The target is an SMI1/KNR4 family protein from Bacillales.

Target sequence: MKKITEIEAIKNLELNFVKVFKNKDPFDNCFTDNIQAKLLLFPTDGYYLQEEPFNVLRQAISHFGEDDFFISEIEGDCFSKSLSSGSYEHSHWVGVTSSTFEDYTDIPIVIENAIYSTYGNWGVIISHEGHAVLGGSTDLIEQVKNLYPQCITCKQRFIEYWEHNQREYNSNIDWVNDFLKQFS

Starting binder sequence: GFSEDILQKYQGKEKRYLRHMRKMAQRNPNKNIDKEFEYFKKKLKKRLKDDFPEEFEGYDEEDFEDFDEEFDELMEEFKPAVEELVEEFRQ

Predicted complex (target, then binder):
Amino acid sequence: MKKITEIEAIKNLELNFVKVFKNKDPFDNCFTDNIQAKLLLFPTDGYYLQEEPFNVLRQAISHFGEDDFFISEIEGDCFSKSLSSGSYEHSHWVGVTSSTFEDYTDIPIVIENAIYSTYGNWGVIISHEGHAVLGGSTDLIEQVKNLYPQCITCKQRFIEYWEHNQREYNSNIDWVNDFLKQFS
Amino acid sequence: GFSEDILQKYQGKEKRYLRHMRKMAQRNPNKNIDKEFEYFKKKLKKRLKDDFPEEFEGYDEEDFEDFDEEFDELMEEFKPAVEELVEEFRQ
Repeated sequence: MKKITEIEAIKNLELNFVKVFKNKDPFDNCFTDNIQAKLLLFPTDGYYLQEEPFNVLRQAISHFGEDDFFISEIEGDCFSKSLSSGSYEHSHWVGVTSSTFEDYTDIPIVIENAIYSTYGNWGVIISHEGHAVLGGSTDLIEQVKNLYPQCITCKQRFIEYWEHNQREYNSNIDWVNDFLKQFS
Repeated sequence: GFSEDILQKYQGKEKRYLRHMRKMAQRNPNKNIDKEFEYFKKKLKKRLKDDFPEEFEGYDEEDFEDFDEEFDELMEEFKPAVEELVEEFRQ
């Protein structure tokens, strides 16, 4: 996977990101109205999809003729640079659909991030709490479900994870039921 | 020690991580953060080496051991800021 640092390329990433996502919060509805269907993926592995759902996503987008995808770390103004400091705060990459899981996990992601379309029609945000939210066309989501039938258990495992957090850490889980209403 | 260039790049990641941890603490303030912090340490160390290979040019095994020790010390100095931020949300 190739790191993206050029300003014009980062502007193109942002144009595609905002077609898919209206915000950067994987604990709320983060998708624009253009996104027809949504799927919960659980569990993730740190800031990465697990191998099977990653490979399924690659296969599904390739089935619809897409050859590449973007990856962006998402925090604050993730598509801009601070001119006053000159510091590099955010990282972006482009991958190809032939990328292996090893190629994917070799990029050193350290925070919540998005994997998204170079055509602005699907995207994933990977949370820091072990879940990911996938949005796209109805056809794309159905293809993902066909290739990854285990995803049918993701909602229940997510509920059990947060019920465990409530029992062990006294976490507030009042948000979970409303959050899950968006997913098929 | 660390070069000043690596320290500046590390400090940028530190600020991003604090903003990220604030969101987590608002949702799950009593969670033990030690596992999440160890994951961050591991990935940030790899990222520094991968993104700035010129800073490690000519390193032998002892040089990498020194870097690992200095990095671990720096992260132990940073960890209290994360703990203090999370504590603000605890009951």

Every structure and every effect on binding described here comes from computation, not from measurement.

## Trial 1: K43N

K43N, in the binder's second helix, leaves predicted binding essentially unchanged. The lysine rests against target Y48, whereas asparagine hydrogen-bonds to Y48 and the I109 backbone and contacts P108. Losses elsewhere, including the hydrogen bond from binder H20 to target H128, may offset these gains. The starting design remains the reference, the best design so far and the basis of the next trial.

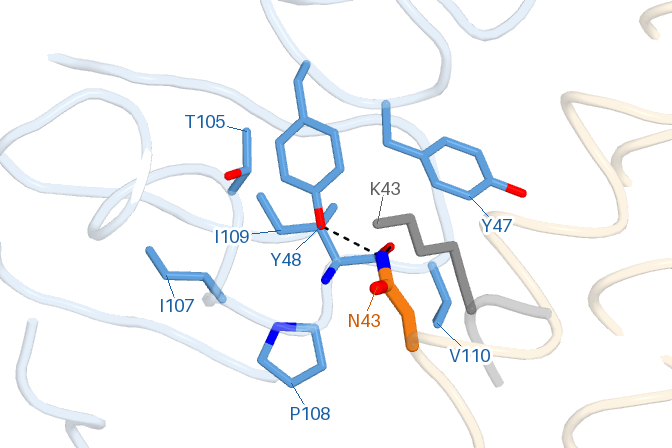
K43N is shown with target Y48, P108 and I109, with the old side chain gray, the new one orange and target residues blue. In every panel, a dashed line is a polar contact in that particular model; some don't hold up in repeat predictions, and the text doesn't count them.

## Trial 2: H20Q

With H20Q, in the first helix, predicted affinity increases greatly. Histidine lies against target I111, E112 and H128 and hydrogen-bonds to H128. Glutamine stays beside I111 and H128 but bonds to target Y47 and the E112 backbone, suggesting that its flexible chain fits this site better than a rigid ring. Binder K13 and R16 also gain hydrogen bonds. The mutant becomes the reference.

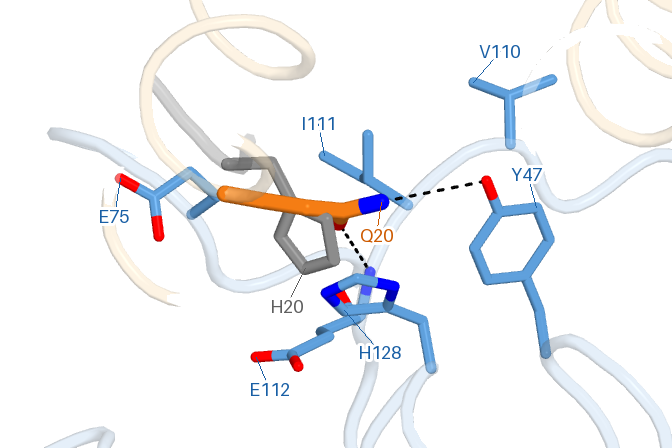
H20Q is shown among target Y47, I111, E112 and H128.

## Trial 3: Q20N

Q20N shortens the same side chain by one carbon, and the modelled interaction gets much weaker. The binder can no longer be placed reliably on the target, so there are no new contacts to interpret. Asparagine keeps the amide but may be too short to span target Y47, E112 and H128. The reference keeps Q20.

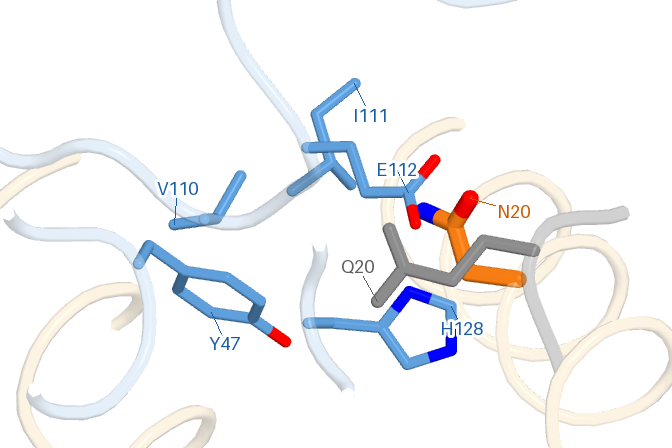
Q20N is shown with target Y47, I111, E112 and H128.

## Trial 4: K13L

The first-helix mutation K13L improves the modelled interface. Lysine forms a salt bridge with target E73 and a hydrogen bond with S91, while leucine only grazes target V110, so the local contacts do not explain the gain. It may arise elsewhere, as binder R19 now bonds to target Y88 and binder N28 to target E129. L13 is carried forward.

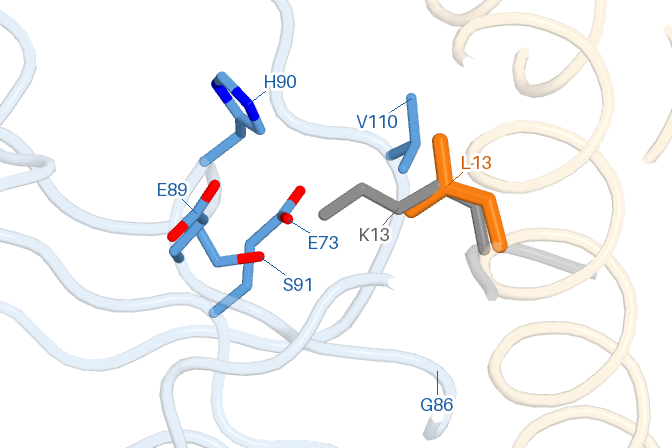
K13L is shown near target E73, S91 and V110.

## Trial 5: K46S

Predicted affinity holds steady with K46S, in the second helix. Serine gives up lysine's salt bridge and hydrogen bond to target D106 and keeps only faint contact with P108. A new salt bridge between binder D50 and target K3 may compensate, or the original pairing may contribute little. The reference retains K46.

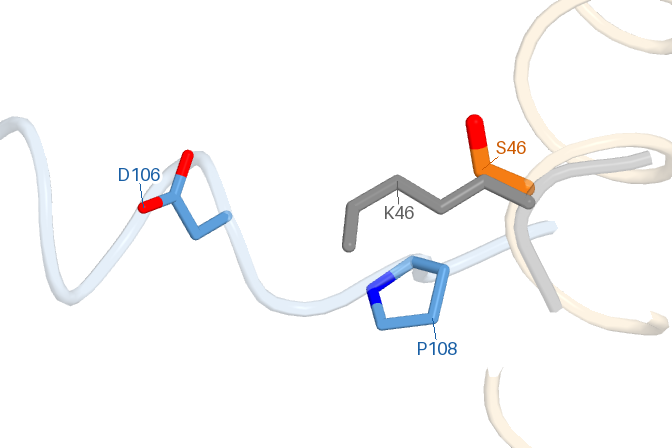
K46S is shown beside target D106 and P108.

## Trial 6: E36L

E36L, also in the second helix, is expected to hurt binding. Glutamate hydrogen-bonds to target H128, which the leucine side chain cannot do, and leucine merely brushes H128 and Y47. The likely cost is a polar contact lost with little hydrophobic burial in return. E36 stays.

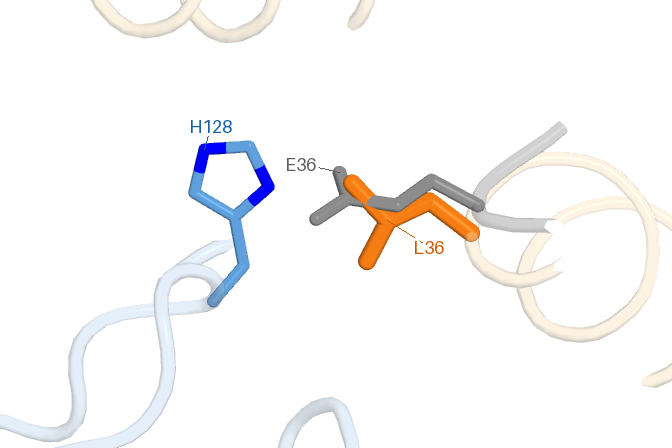
E36L is shown next to target H128.

## Trial 7: L13Y, F40W and K43Q

L13Y in the first helix comes together with F40W and K43Q in the second, and the modelled interaction gets stronger. Tyrosine makes fuller contact with target V110 than leucine does, and tryptophan preserves phenylalanine's contact with that valine. Glutamine keeps a hydrogen bond to target Y48, adds contact with Y47, and bonds to the backbone of I109 instead of T105.

Aromatic rings plausibly suit the nonpolar valine, and an amide suits the backbone beside it, but no single mutation can be credited. All three enter the reference.

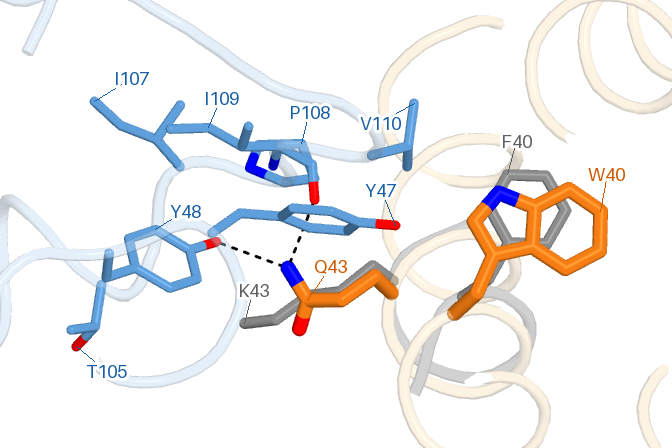
K43Q and F40W are shown with target Y47, Y48, I109 and V110.

## Trial 8: K9E

K9E reverses a charge in the first helix, and predicted binding is about the same. Lysine skims target Y88 and E89, whereas glutamate hydrogen-bonds to H90. Binder R16 meanwhile loses its contacts with target E89 and H90, so interactions along this loop seem to be traded with no net gain. The mutation is not kept.

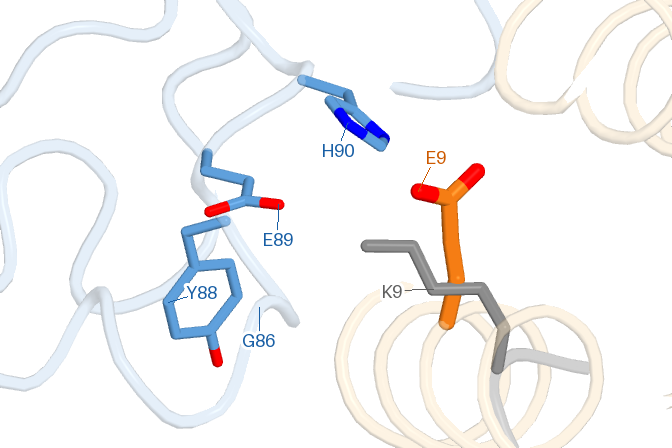
K9E is shown near target Y88, E89 and H90.

## Trial 9: Y59M

Y59M, in a binder loop, makes no appreciable difference to predicted affinity. Neither residue has a persistent contact with the target, which is consistent with a position outside the interface. The reference stays as it is.

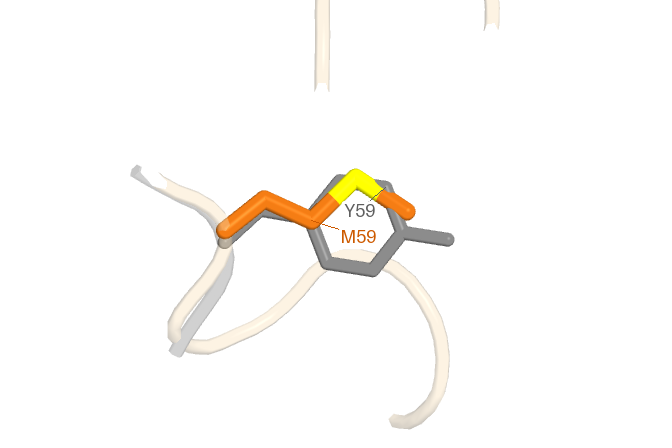
Y59M is shown with no target residue close enough to be drawn.

## Trial 10: Q20M

Back in the first helix, Q20M leaves the modelled interaction about as strong as before. In the current reference, glutamine hydrogen-bonds to target Y47 and leans on H128. Methionine lacks that bond but nestles among Y47, I111, E112 and H128.

Taken with histidine and asparagine, this suggests that reach and flexibility matter more here than one particular hydrogen bond. Q20 is retained.

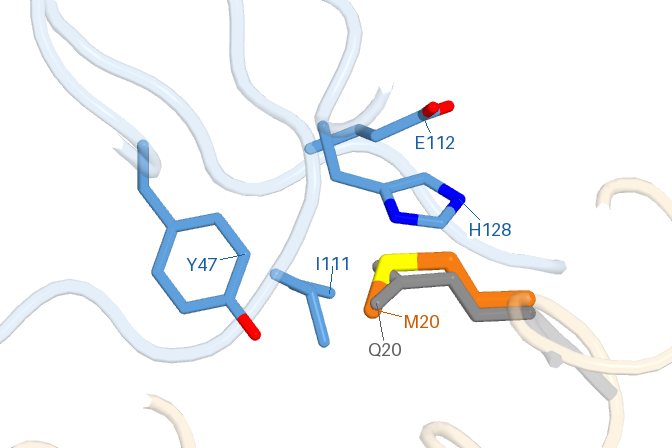
Q20M is shown among target Y47, I111, E112 and H128.

## Trial 11: R27G

With R27G, at the end of the first helix, predicted affinity decreases sharply. Arginine lies against target F27 and W162 and forms a salt bridge with E129, a setting well suited to its long chain and flat, positive tip. Glycine leaves only marginal contact with target W162 and S171. Losing the side chain probably explains much of the drop, though glycine may also loosen the helix. R27 stays.

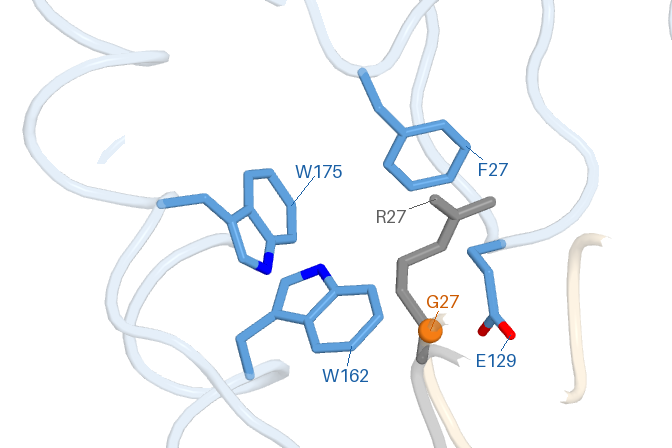
R27G is shown with target F27, E129, W162 and W175.

## Trial 12: K9D

K9D, in the first helix, is expected neither to help nor to hurt. Aspartate replaces lysine's glancing contacts at target Y88 and E89 with a hydrogen bond to the S87 backbone, and binder R16 shifts toward target S87 and Y88. As with K9E, the charge at this position appears to matter little. The reference keeps K9.

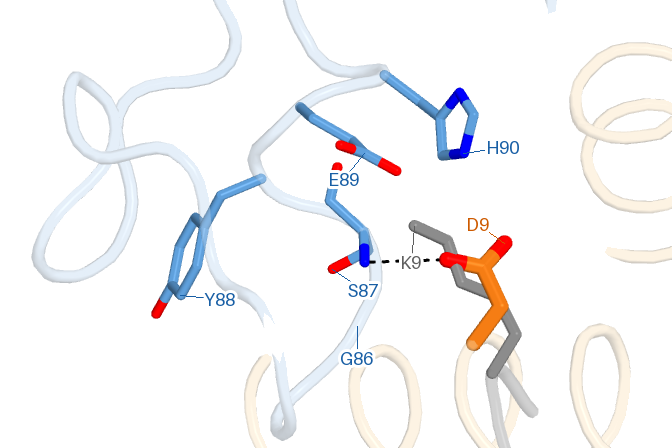
K9D is shown beside target S87, Y88 and E89.

## Trial 13: N28Q

Predicted binding is effectively unchanged by N28Q, in the loop after the first helix. Both amides hydrogen-bond to target E129 and sit against W162, while the longer one swaps a bond to S171 for one to N165. Preserving the shared contacts may be enough. N28 remains.

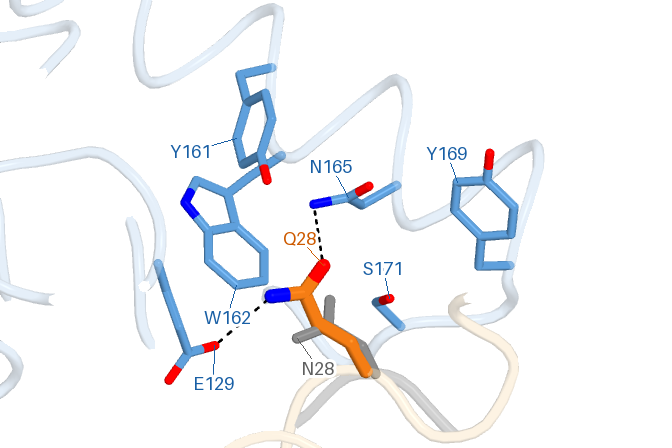
N28Q is shown with target E129, W162, N165 and S171.

## Trial 14: P29F

The modelled interface deteriorates with P29F, in the same loop. Proline makes slight contact with target Y169, N170 and S171, and phenylalanine is similarly peripheral at E129 and S171. However, neighbouring binder N28 loses its hold on target E129, W162 and S171. Because proline restricts the backbone, it may serve by positioning its neighbour. P29 is kept.

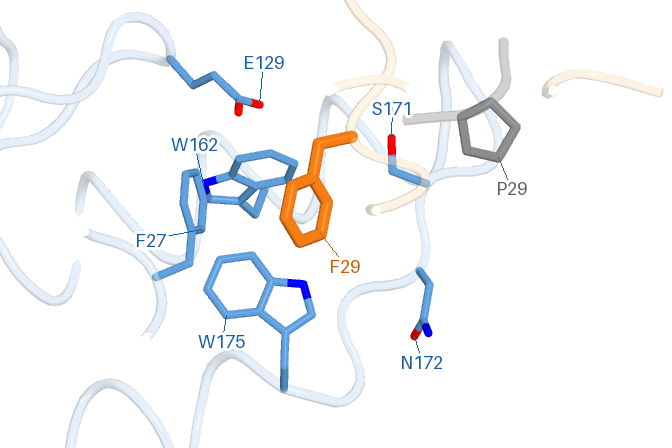
P29F is shown near target E129, W162 and S171, with the old binder laid onto the new pose.

## Trial 15: K31L, E36Q and Q43A

Combining K31L in the loop with E36Q and Q43A in the second helix greatly reduces predicted binding. Position 31 loses contact with target Y169, and position 36 loses its hydrogen bond to target H128. Alanine at 43 gives up the bonds to target Y48 and the I109 backbone, and scarcely reaches I109 and V110.

Binder Q20 and Y39 also lose their hydrogen bonds to target Y47. The damage is widespread and cannot be assigned to one mutation, and none is carried forward.

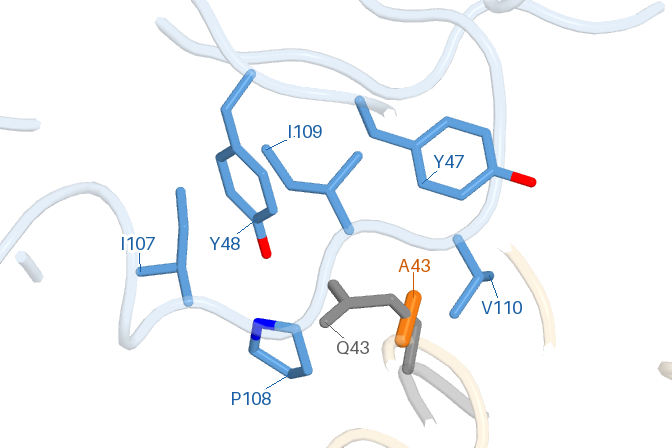
Q43A is shown with target Y47, Y48, I109 and V110.

## Trial 16: M24Y

M24Y, in the first helix, leaves predicted affinity about level. Tyrosine covers target H128 and E129 as methionine does, so the site seems to accept either bulky side chain. New hydrogen bonds from binder K31 to target Y161 and N165 bring no evident net benefit. The reference retains M24.

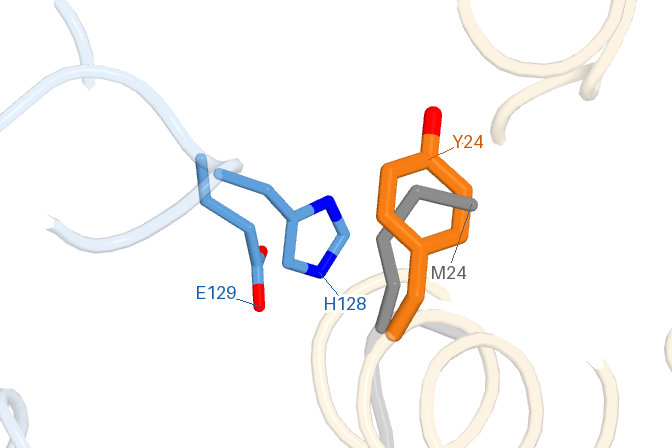
M24Y is shown against target H128 and E129.

## Trial 17: Q20I, W40I and Q91H

With Q20I in the first helix, W40I in the second and Q91H at the C-terminus, the modelled interaction gets weaker. Isoleucine at 20 contacts target I111 and H128 but loses the bond to Y47. Position 40 shifts from target V110 to Y47, and histidine at 91 drops glutamine's bond to target N170. Any of these changes could contribute, and the reference is unchanged.

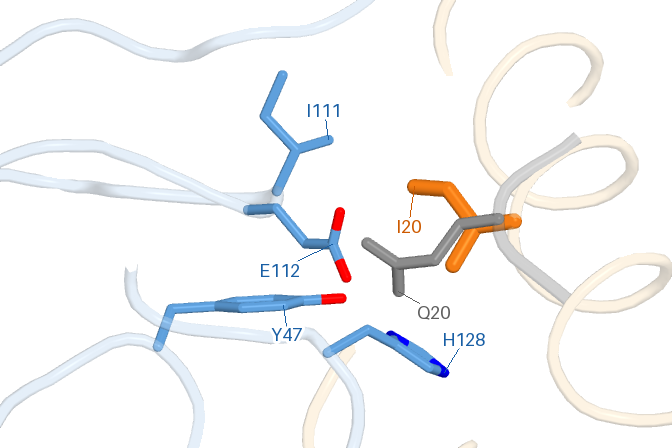
Q20I is shown among target Y47, I111, E112 and H128.

## Trial 18: R19Y

The first-helix mutation R19Y has no clear effect on predicted binding. Arginine forms a salt bridge with target E75, whereas tyrosine simply rests against it, suggesting that this charge pair is replaceable. R19 stays.

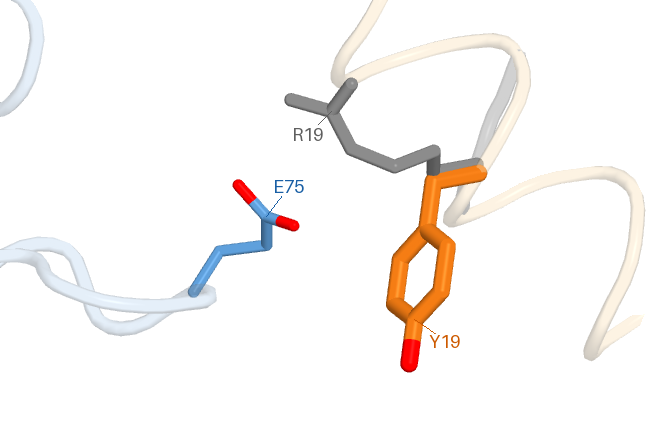
R19Y is shown beside target E75.

## The final design

The best design is the reference established in trial 7. It differs from the start by K13Y, H20Q, F40W and K43Q. Its predicted binding is much improved, and its interface is modelled with confidence.

Final binder sequence: GFSEDILQKYQGYEKRYLRQMRKMAQRNPNKNIDKEFEYWKKQLKKRLKDDFPEEFEGYDEEDFEDFDEEFDELMEEFKPAVEELVEEFRQ

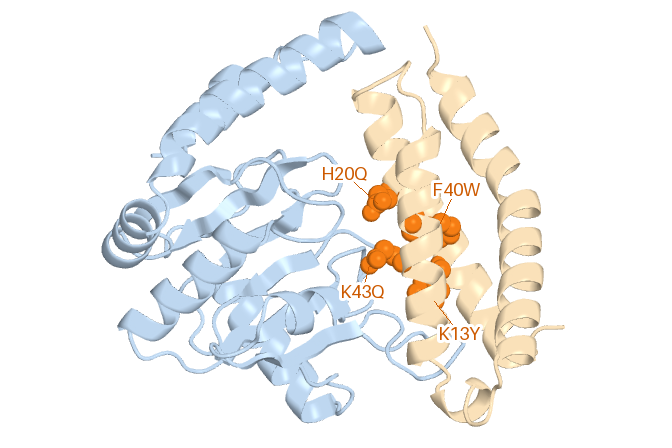
The final complex is shown with the target pale blue, the binder pale orange and the side chains that differ from the start as orange spheres.

## What this target wants from a binder

The predictions favor a long, flexible side chain at binder position 20, glutamine or methionine, that reaches target Y47 and H128. They also favor arginine at 27, against target F27, W162 and E129. In the following loop, they support an amide at 28 and proline at 29, which may hold that amide in place.

Along the second helix, the predictions favor glutamate at 36 for its bond to target H128. Tyrosine at 13 and tryptophan at 40 around target V110, with glutamine at 43 bonding to target Y48 and the I109 backbone, are supported as a set. Binder positions 9, 19, 24, 46 and 59 tolerate the substitutions tried, and an extra hydrogen bond or salt bridge does not reliably increase predicted affinity.

The predictions argue against asparagine or histidine at 20, glycine at 27, phenylalanine at 29 and leucine at 36. They also disfavor combining Q20I, W40I and Q91H, and weigh heavily against stripping the contacts at 31, 36 and 43 together.